The target was an HTH luxR-type domain-containing protein from Bacteroidota, possibly a single domain of it.

Target sequence: MNREKDVVPSIMGIDTQDIKMIELIAEGRTYSEISEELKVKPSKVETLRKLLISKTRTRNTASLVSFAYRYGLLKV

Starting antibody Fv, with VH and VL each numbered sequentially: VH: QVQLVQSGAEVKKPGASVKLSCKASGYTFTSASMHWVRQAPGQSLEWLGWILILNGNTQYSQKFQDRVTITRDTSARTSYMELSSLRSGDTAVYFCARFDLSPLLLALDYWGKGTLVTVSS VL: DIQMTQSPDSLAVSLGERATINCKSSQSLLPNDNGDNVLAWYQQKPGQPPKVLIYWGSTRASGVPDRFSASGSGTDFTLTISSLQAADVAVYYCHQSHQPRHTFGQGTKVEIK

Predicted complex (target, then binder):
Amino acid sequence: MNREKDVVPSIMGIDTQDIKMIELIAEGRTYSEISEELKVKPSKVETLRKLLISKTRTRNTASLVSFAYRYGLLKV
Amino acid sequence: QVQLVQSGAEVKKPGASVKLSCKASGYTFTSASMHWVRQAPGQSLEWLGWILILNGNTQYSQKFQDRVTITRDTSARTSYMELSSLRSGDTAVYFCARFDLSPLLLALDYWGKGTLVTVSS
Amino acid sequence: DIQMTQSPDSLAVSLGERATINCKSSQSLLPNDNGDNVLAWYQQKPGQPPKVLIYWGSTRASGVPDRFSASGSGTDFTLTISSLQAADVAVYYCHQSHQPRHTFGQGTKVEIK
């Protein structure tokens, strides 16, 4: 059983909460502030961030934000 | 299985507007963007714009930005493209196509069959 | 906007021989953070919508025969059909999604000689 991304593409669900998290990241909010805004535990913020990076196949938080603007997840 | 069903052919006079539809099935409609691309008879593909279904954000071709509007109705799983101030040069087949936001694809992987719009005086 | 220029506009190739199509972008298609070009190739047969062949510059889409390959980086890209078959008679387009506003090349028509 192989869960790692490979040659089989998948469409990953990016929901409204995911977009809100990316918005807060792009605004420069701290993880503590993101935790409060999204009503999730601070440890969940890091988990959600890592998942978003995996879903979008970006390299880090900066490239996640760039990806979001490029493809319309965030508005300039 | 993904399917994009487009509305029927249109005949219009110069100066009119046309609104075309593209109904999607076989996938989660909010998980992708919808693109509109046209092709005049015997000519190249010409990108018009996209709409991200989840949030309604759009981007338009610079050439068409003053005349094109792309919308969606999420509950109807349908995207619309409206082109105003039609002229004879707008005669073309208009396609909708799904843009896969998987990080590995980033491509127009499913296309509708196209809608012919004829603009003649 | 990024201009995409294909060459040649058309070519005729004998069955079983190699067809080579070039695409040049006016700006680099390397995203800063991914290292791969955000470029796709499409095949369009008469009376049909386009069909994706290649994405991310060189990755074949599912079901595409391995006689189709693509290479290139930055601004210069190539689609190759290693052994042309009758089913490959079509118009081929390159397409960039590196910027929010997308563009296609003007197309290259491939015919049997």
């Amino acid at each position: 059983m192989n869960r790692e991304k490979d040659v089989v593409p998948s469409i990953m669900g990016i929901d409204t909460q995911d977009i809100k998290m990316i918005e807060l990241i792009a605004e420069g909010r701290t993880y503590s502030e993101i935790s409060e805004e999204l009503k999730v535990k601070p440890s969940k913020v890091e988990t959600l961030r890592k998942l978003l990076i995996s879903k979008t196949r970006t390299r880090n938080t900066a490239s996640l934000v760039s990806f979001a603007y490029r493809y319309g997840l965030l508005k300039v | 299985q993904v399917q994009l069903v487009q509305s029927g052919a249109e005949v219009k006079k110069p100066g009119a507007s046309v609104k075309l539809s593209c109904k999607a099935s076989g996938y989660t409609f909010t998980s992708a963007s919808m693109h509109w691309v046209r092709q005049a008879p015997g000519q190249s593909l010409e990108w018009l714009g996209w709409i991200l279904i989840l949030n309604g954000n759009t981007q338009y071709s610079q050439k068409f930005q003053d005349r094109v509007t792309i919308t969606r109705d999420t509950s109807a799983r349908t995207s619309y493209m409206e082109l105003s101030s039609l002229r004879s040069g707008d005669t073309a087949v208009y396609f909708c196509a799904r843009f896969d936001l998987s990080p590995l694809l980033l491509a127009l992987d499913y296309w509708g069959k196209g809608t012919l719009v004829t603009v003649s005086s | 906007d990024i201009q995409m220029t294909q060459s040649p506009d058309s070519l005729a190739v004998s069955l079983g021989e190699r067809a080579t199509i070039n695409c040049k972008s006016s700006q680099s298609l390397l995203p800063n953070d991914n290292g791969d070009n955000v470029l796709a190739w499409y095949q369009q047969k008469p009376g049909q919508p386009p069909k994706v062949l290649i994405y991310w510059g060189s990755t074949r889409a599912s079901g595409v025969p391995d006689r189709f390959s693509a290479s290139g980086s930055g601004t210069d890209f190539t689609l190759t059909i290693s052994s042309l078959q009758a089913a490959d008679v079509a118009v081929y387009y390159c397409h960039q999604s590196h910027q929010p506003r997308h563009t296609f090349g003007q197309g290259t028509k491939v015919e049997i000689k």

Binding was never measured, and all structures and effects described here were computed predictions.

## VH L106V

In the predictions, VH L106V seemed to leave affinity intact. Leu106 in CDR-H3 had packed against Tyr71, in a target helix, which the shorter valine only grazed. VH Ser102 gained a hydrogen bond to the backbone of target Met12, possibly offsetting the loss. The starting design remained the current lead.

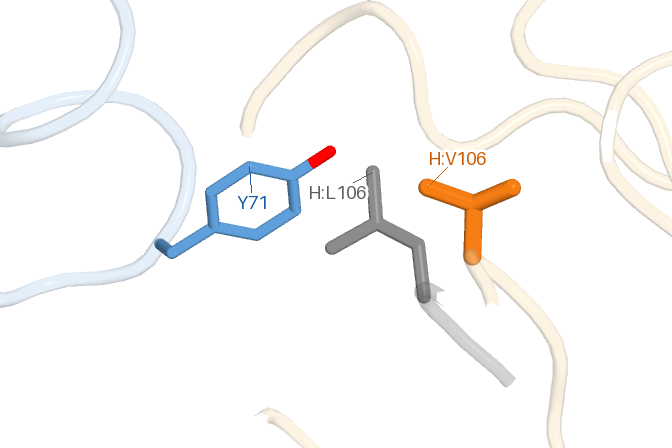
VH L106V beside target Tyr71, with the old side chain in gray, the new one in orange and target residues in blue. In every panel, a dashed line is a polar contact in that particular model; some don't hold up in repeat predictions, and the text doesn't count them.

## VL P100G

The VL P100G mutant was predicted to bind the target worse. Pro100 in CDR-L3 had rested against target Arg70, whereas the mutant could not be placed on the target with confidence. Glycine lacks both the packing surface and the rigidity of proline, and either loss may have mattered. Proline was kept.

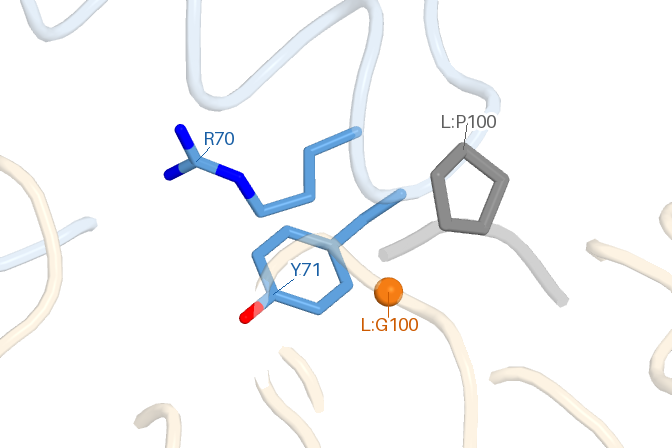
VL P100G with target Arg70 and Tyr71.

## VH D100S

As a result of VH D100S, predicted affinity rose. Neither aspartate nor serine at this CDR-H3 position touched the target consistently, so the contacts did not explain the gain. Removing a charge may have acted indirectly on the loop. This mutant became the current lead.

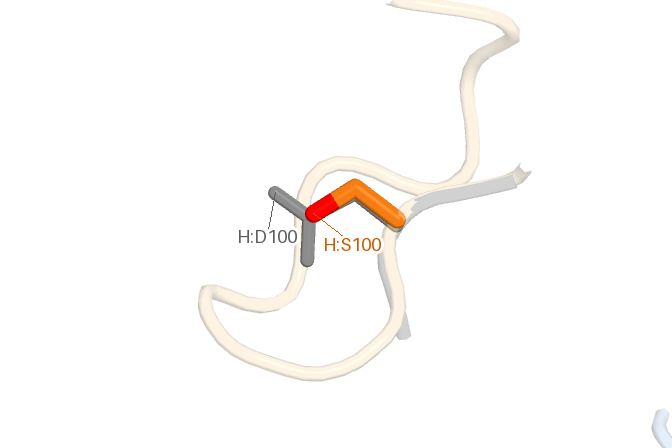
VH D100S, with the old binder laid onto the new pose and no target residue close enough to be drawn.

## VL V38D

Modelling VL V38D suggested poorer binding. Val38 in CDR-L1 had only brushed target Tyr71. Aspartate hydrogen-bonded to that residue and formed a salt bridge with target Arg70, while VL Asp33 gained a hydrogen bond to target Ser63. The cost of stripping water from a carboxylate may have outweighed these bonds. The mutation was dropped.

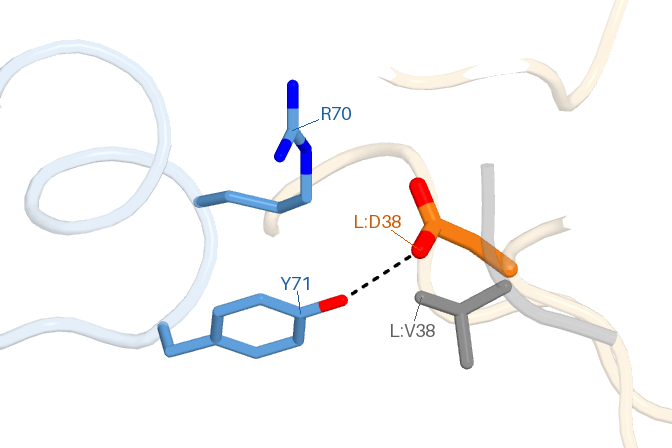
VL V38D with target Arg70 and Tyr71, the old binder laid onto the new pose.

## VL P31Y

The computed affinity of the VL P31Y mutant, set against the current lead, came out ahead. Pro31 in CDR-L1 had made no stable contact. Tyrosine packed against target Thr56, Arg57 and Phe67 and hydrogen-bonded to the Thr56 backbone, its ring and hydroxyl apparently suiting a surface of mixed polarity.

The pose also shifted. VH Leu54 gained packing against target Ile19, while VH Asn55 and VL Asn32 gained hydrogen bonds to the backbones of target Leu73 and Arg57, respectively. The mutation was carried forward.

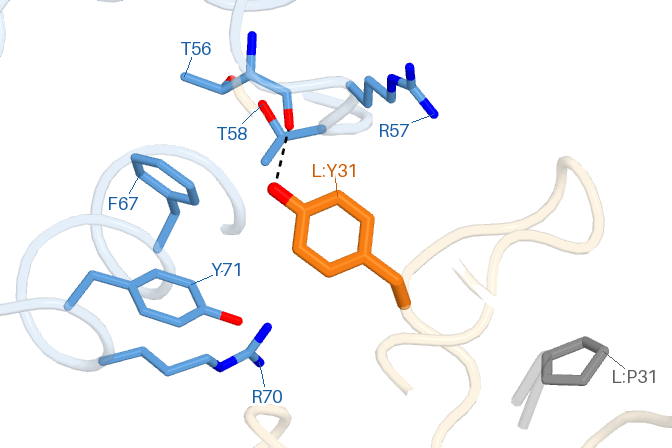
VL P31Y with target Thr56, Arg57, Thr58, Phe67, Arg70 and Tyr71, the old binder laid onto the new pose.

## VH L106Y

For the VH L106Y mutant, predicted binding deteriorated sharply. Like leucine, tyrosine packed against target Tyr71, but it also reached Phe67 and hydrogen-bonded to the Thr56 backbone. VH Leu101 gained a backbone-to-backbone hydrogen bond with target Ile14. These additions did not explain the decline, although the large ring may have crowded a site already served by VL Tyr31. Leucine was retained.

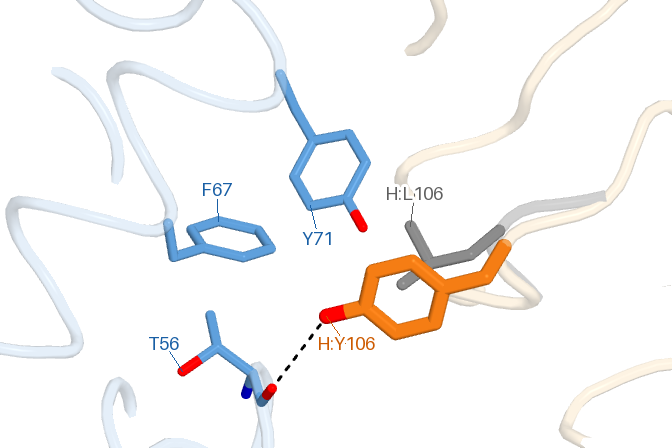
VH L106Y with target Thr56, Phe67 and Tyr71.

## VL P100Q

VL P100Q seemed to leave modelled affinity unchanged. Glutamine preserved the packing of proline against target Arg70 and added a hydrogen bond to the backbone of target Tyr69. Taken with the glycine mutant, this suggested that a side chain lying against Arg70 mattered more than the proline ring itself. The current lead stood.

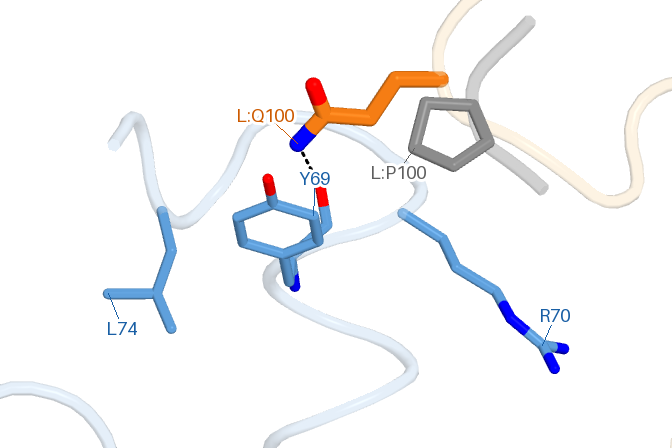
VL P100Q with target Tyr69, Arg70 and Leu74.

## VL S97Y

The VL S97Y mutant was expected to bind about as well as the current lead. This CDR-L3 residue hydrogen-bonded to target Tyr71 through its own backbone, a bond equally available to serine and tyrosine. The ring added no contact, the pose shifted, and VH Leu106 lost its packing against Tyr71. The mutation was not adopted.

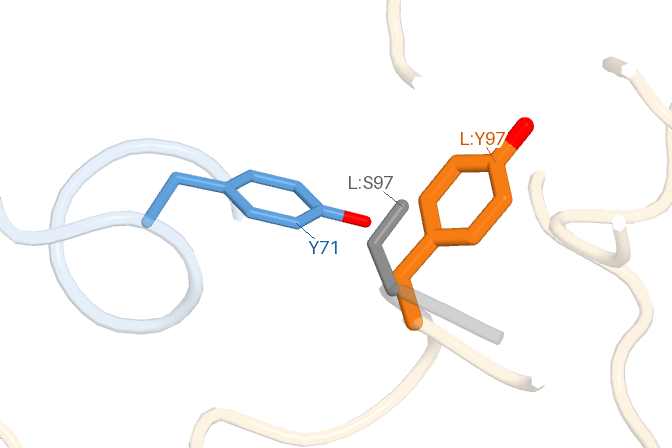
VL S97Y with target Tyr71.

## VH L104S

As a result of VH L104S, predicted affinity fell. Leu104 in CDR-H3 had packed against target Thr56 and Phe67, both in helices, but the small, polar serine held no lasting contact. The pose shifted and VH Leu101 came to lie against target Tyr71, apparently without making up for the lost hydrophobic surface. The current lead was unchanged.

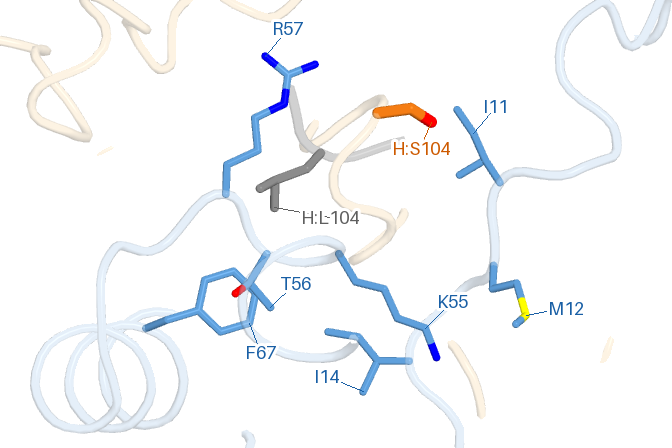
VH L104S with target Ile11, Met12, Ile14, Lys55, Thr56, Arg57 and Phe67.

## VH L101F

Modelling VH L101F suggested better binding. Leu101 in CDR-H3 had made only glancing contact with target Ile14 and Tyr71. Phenylalanine packed against Ile11 and Met12 in a target loop and against the helical Phe67 and Tyr71, probably filling a hydrophobic space that leucine had left open.

Elsewhere, VH Thr30 and Leu54 gained packing against target Pro9, with Leu54 leaving target Ile19, and VH Leu104 reached target Arg57. This mutant became the current lead.

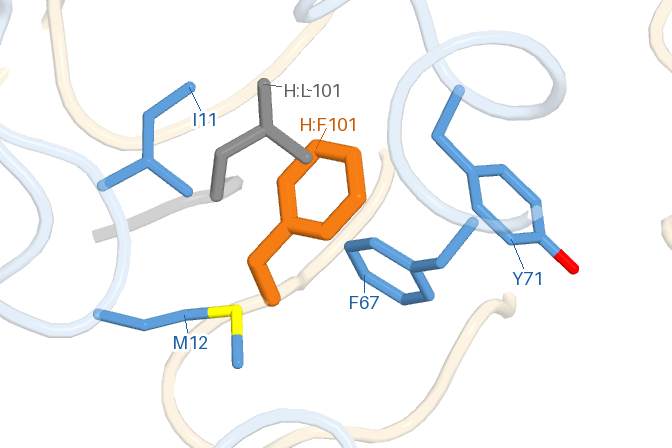
VH L101F with target Ile11, Met12, Phe67 and Tyr71.

## VL S97N

The predicted affinity of the VL S97N mutant came out even with that of the current lead. Asparagine kept the backbone hydrogen bond to target Tyr71 and added side-chain hydrogen bonding and packing there. As with tyrosine, the result suggested that the shared backbone bond counted for more than the side chain. Serine stayed in place.

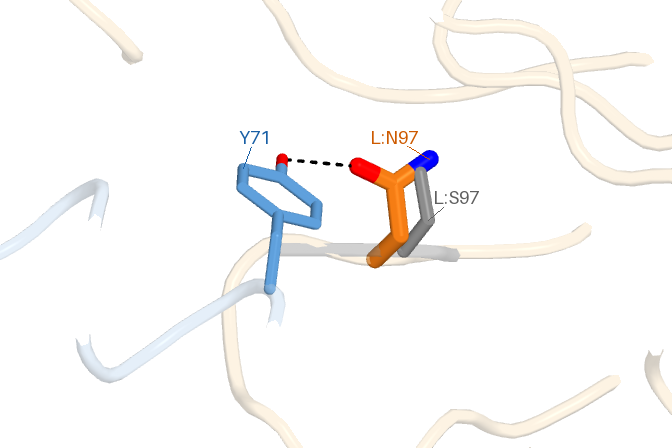
VL S97N with target Tyr71.

## VH L106I

For the VH L106I mutant, computed binding weakened. Both isomers packed against target Tyr71, so the contacts offered no explanation. Branching close to the backbone was not a sufficient reason either, since valine shares it and had been tolerated, albeit in the starting design. Leucine was again retained.

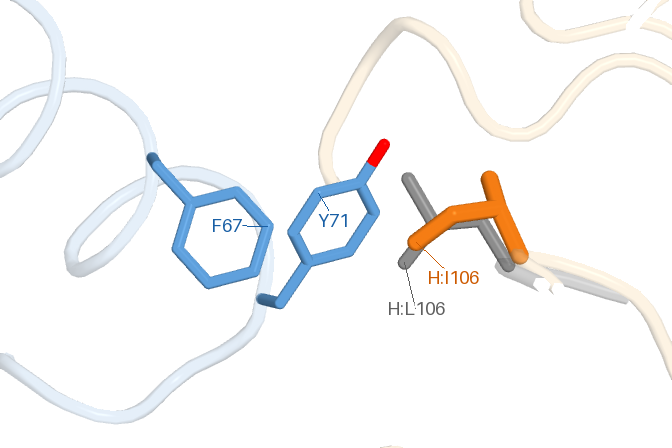
VH L106I with target Phe67 and Tyr71, the old binder laid onto the new pose.

## VL W56G

VL W56G seemed to leave predicted affinity intact. Trp56 in CDR-L2 had packed against target Arg57, and glycine made no stable contact. VH Phe101 and Leu104 also lost their packing against target Phe67. The contacts did not explain why these losses were tolerated, though the tryptophan appeared dispensable. The mutation was not carried forward.

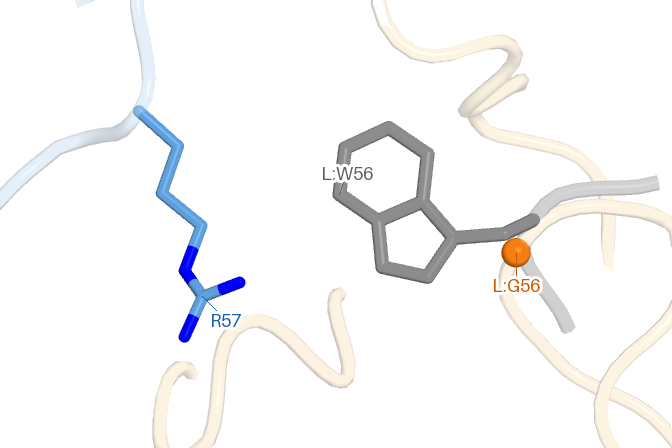
VL W56G with target Arg57.

## VH S102F

The VH S102F mutant was predicted to bind less well. Ser102 in CDR-H3 had hydrogen-bonded to the backbone of target Met12, and phenylalanine replaced this bond with packing against target Gly13 and Ile14. VH Phe101 gained a backbone-to-backbone hydrogen bond with Ile14 but lost target Ile11. VH Thr30 and Leu54 both left target Pro9, and Leu54 returned to target Ile19.

The bulky ring may therefore have disturbed a better fit along this target loop. Serine was kept.

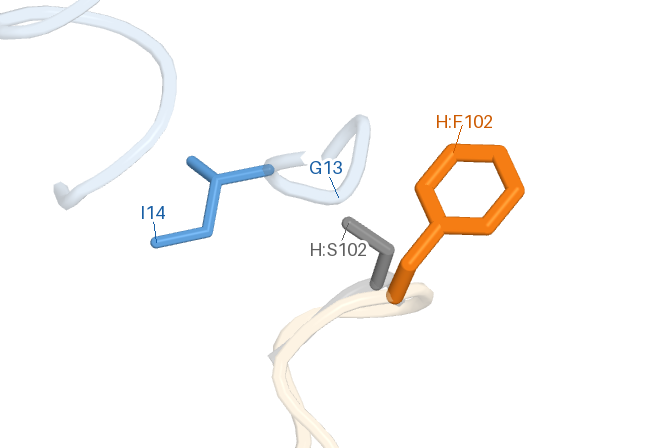
VH S102F with target Gly13 and Ile14, the old binder laid onto the new pose.

## VH L104F

As a result of VH L104F, modelled affinity increased. Phenylalanine kept the packing of leucine against target Thr56, Arg57 and Phe67 and extended it to Met12, while VL Trp56 lost contact with Arg57. Together with the serine mutant, this suggested that the site rewarded a large hydrophobic side chain. The mutant became the current lead.

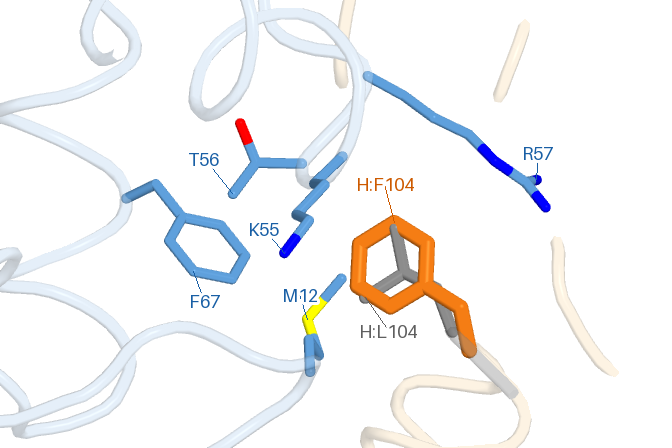
VH L104F with target Met12, Lys55, Thr56, Arg57 and Phe67.

## VL D33S

Modelling VL D33S suggested essentially unchanged binding. Asp33 in CDR-L1 had packed against Arg59, in a target loop, and formed a salt bridge with it. Serine made a hydrogen bond instead. A neutral polar partner apparently sufficed, perhaps because surrounding water weakened the charge pair. Aspartate was retained.

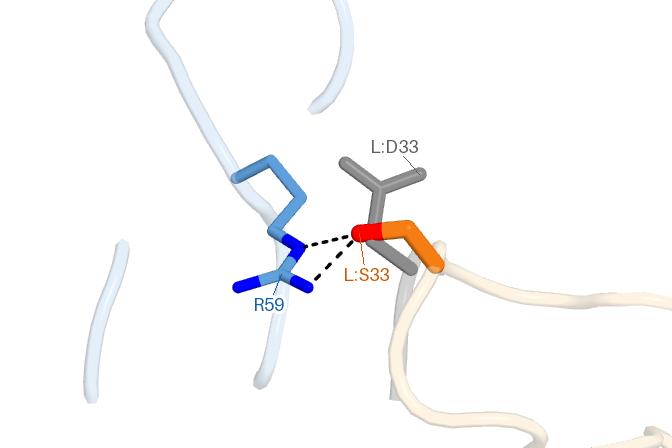
VL D33S with target Arg59.

## VH L54V

The computed affinity of the VH L54V mutant came out level with that of the current lead. Leu54 in CDR-H2 had packed against target Pro9 and Ile11, whereas the shorter valine reached only Pro9. The leucine contact with Ile11 thus appeared to contribute little. The mutation was not adopted.

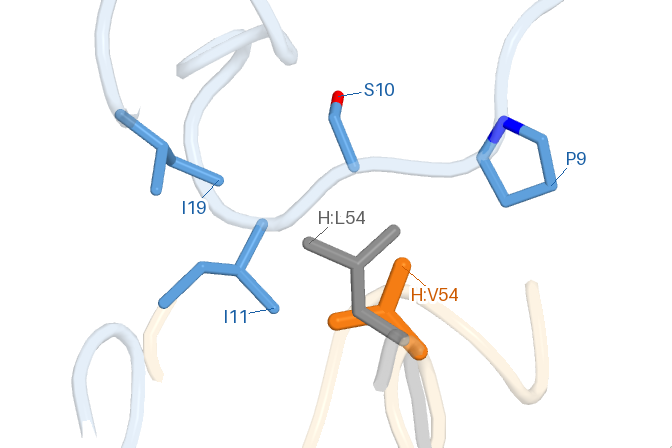
VH L54V with target Pro9, Ser10, Ile11 and Ile19.

## The resulting design

The best design combined VH D100S, L101F and L104F with VL P31Y. It was predicted to bind far better than the starting design, and its interface was modelled with confidence.

Final sequence: VH: QVQLVQSGAEVKKPGASVKLSCKASGYTFTSASMHWVRQAPGQSLEWLGWILILNGNTQYSQKFQDRVTITRDTSARTSYMELSSLRSGDTAVYFCARFSFSPFLLALDYWGKGTLVTVSS VL: DIQMTQSPDSLAVSLGERATINCKSSQSLLYNDNGDNVLAWYQQKPGQPPKVLIYWGSTRASGVPDRFSASGSGTDFTLTISSLQAADVAVYYCHQSHQPRHTFGQGTKVEIK

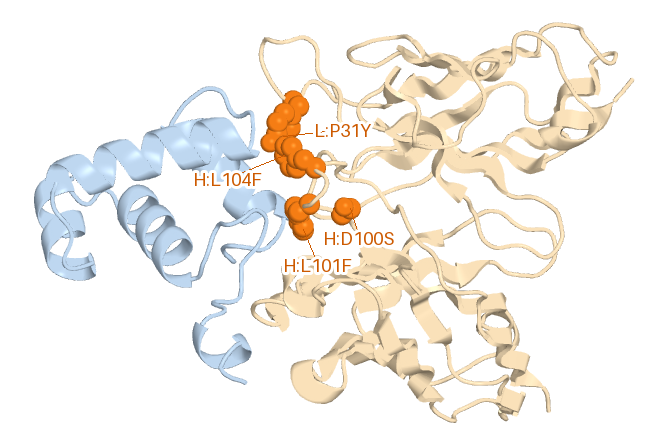
The whole final complex, with the target in pale blue, the binder in pale orange and side chains that differ from the start as orange spheres.

## What the target favored

The predictions favored aromatic side chains over the target surface formed by Ile11, Met12, Thr56, Arg57, Phe67 and Tyr71. Phenylalanine suited VH 101 and 104, and tyrosine suited VL 31, where it also bonded to the target backbone. Serine was preferred to aspartate at VH 100, without direct contact.

Around this core, VH Trp50, Phe99 and Leu106 packed against target Tyr71, and VH Leu52 against target Ile11, Gly72 and Leu73. Hydrogen bonds joined VH Asn55 and Asn57 to target Gly72, VH Thr58 to target Lys75, VL Asn32 to target Arg57, and VL Ser97 and His98 to target Tyr71 and Arg70, respectively. Most of these binder positions were never varied, so their individual importance remained untested. VL 100 appeared to need a side chain against target Arg70, with proline or glutamine serving, while VL 33, 56 and 97 and VH 54 tolerated the substitutions tried.

The predictions disfavored glycine at VL 100, aspartate at VL 38, serine at VH 104, phenylalanine at VH 102, and isoleucine or especially tyrosine at VH 106. Several of these added contacts, so extra bonds or bulk alone did not improve predicted binding. Aromatic rings were favored where they appeared to fill open space on the target's largely hydrophobic patch.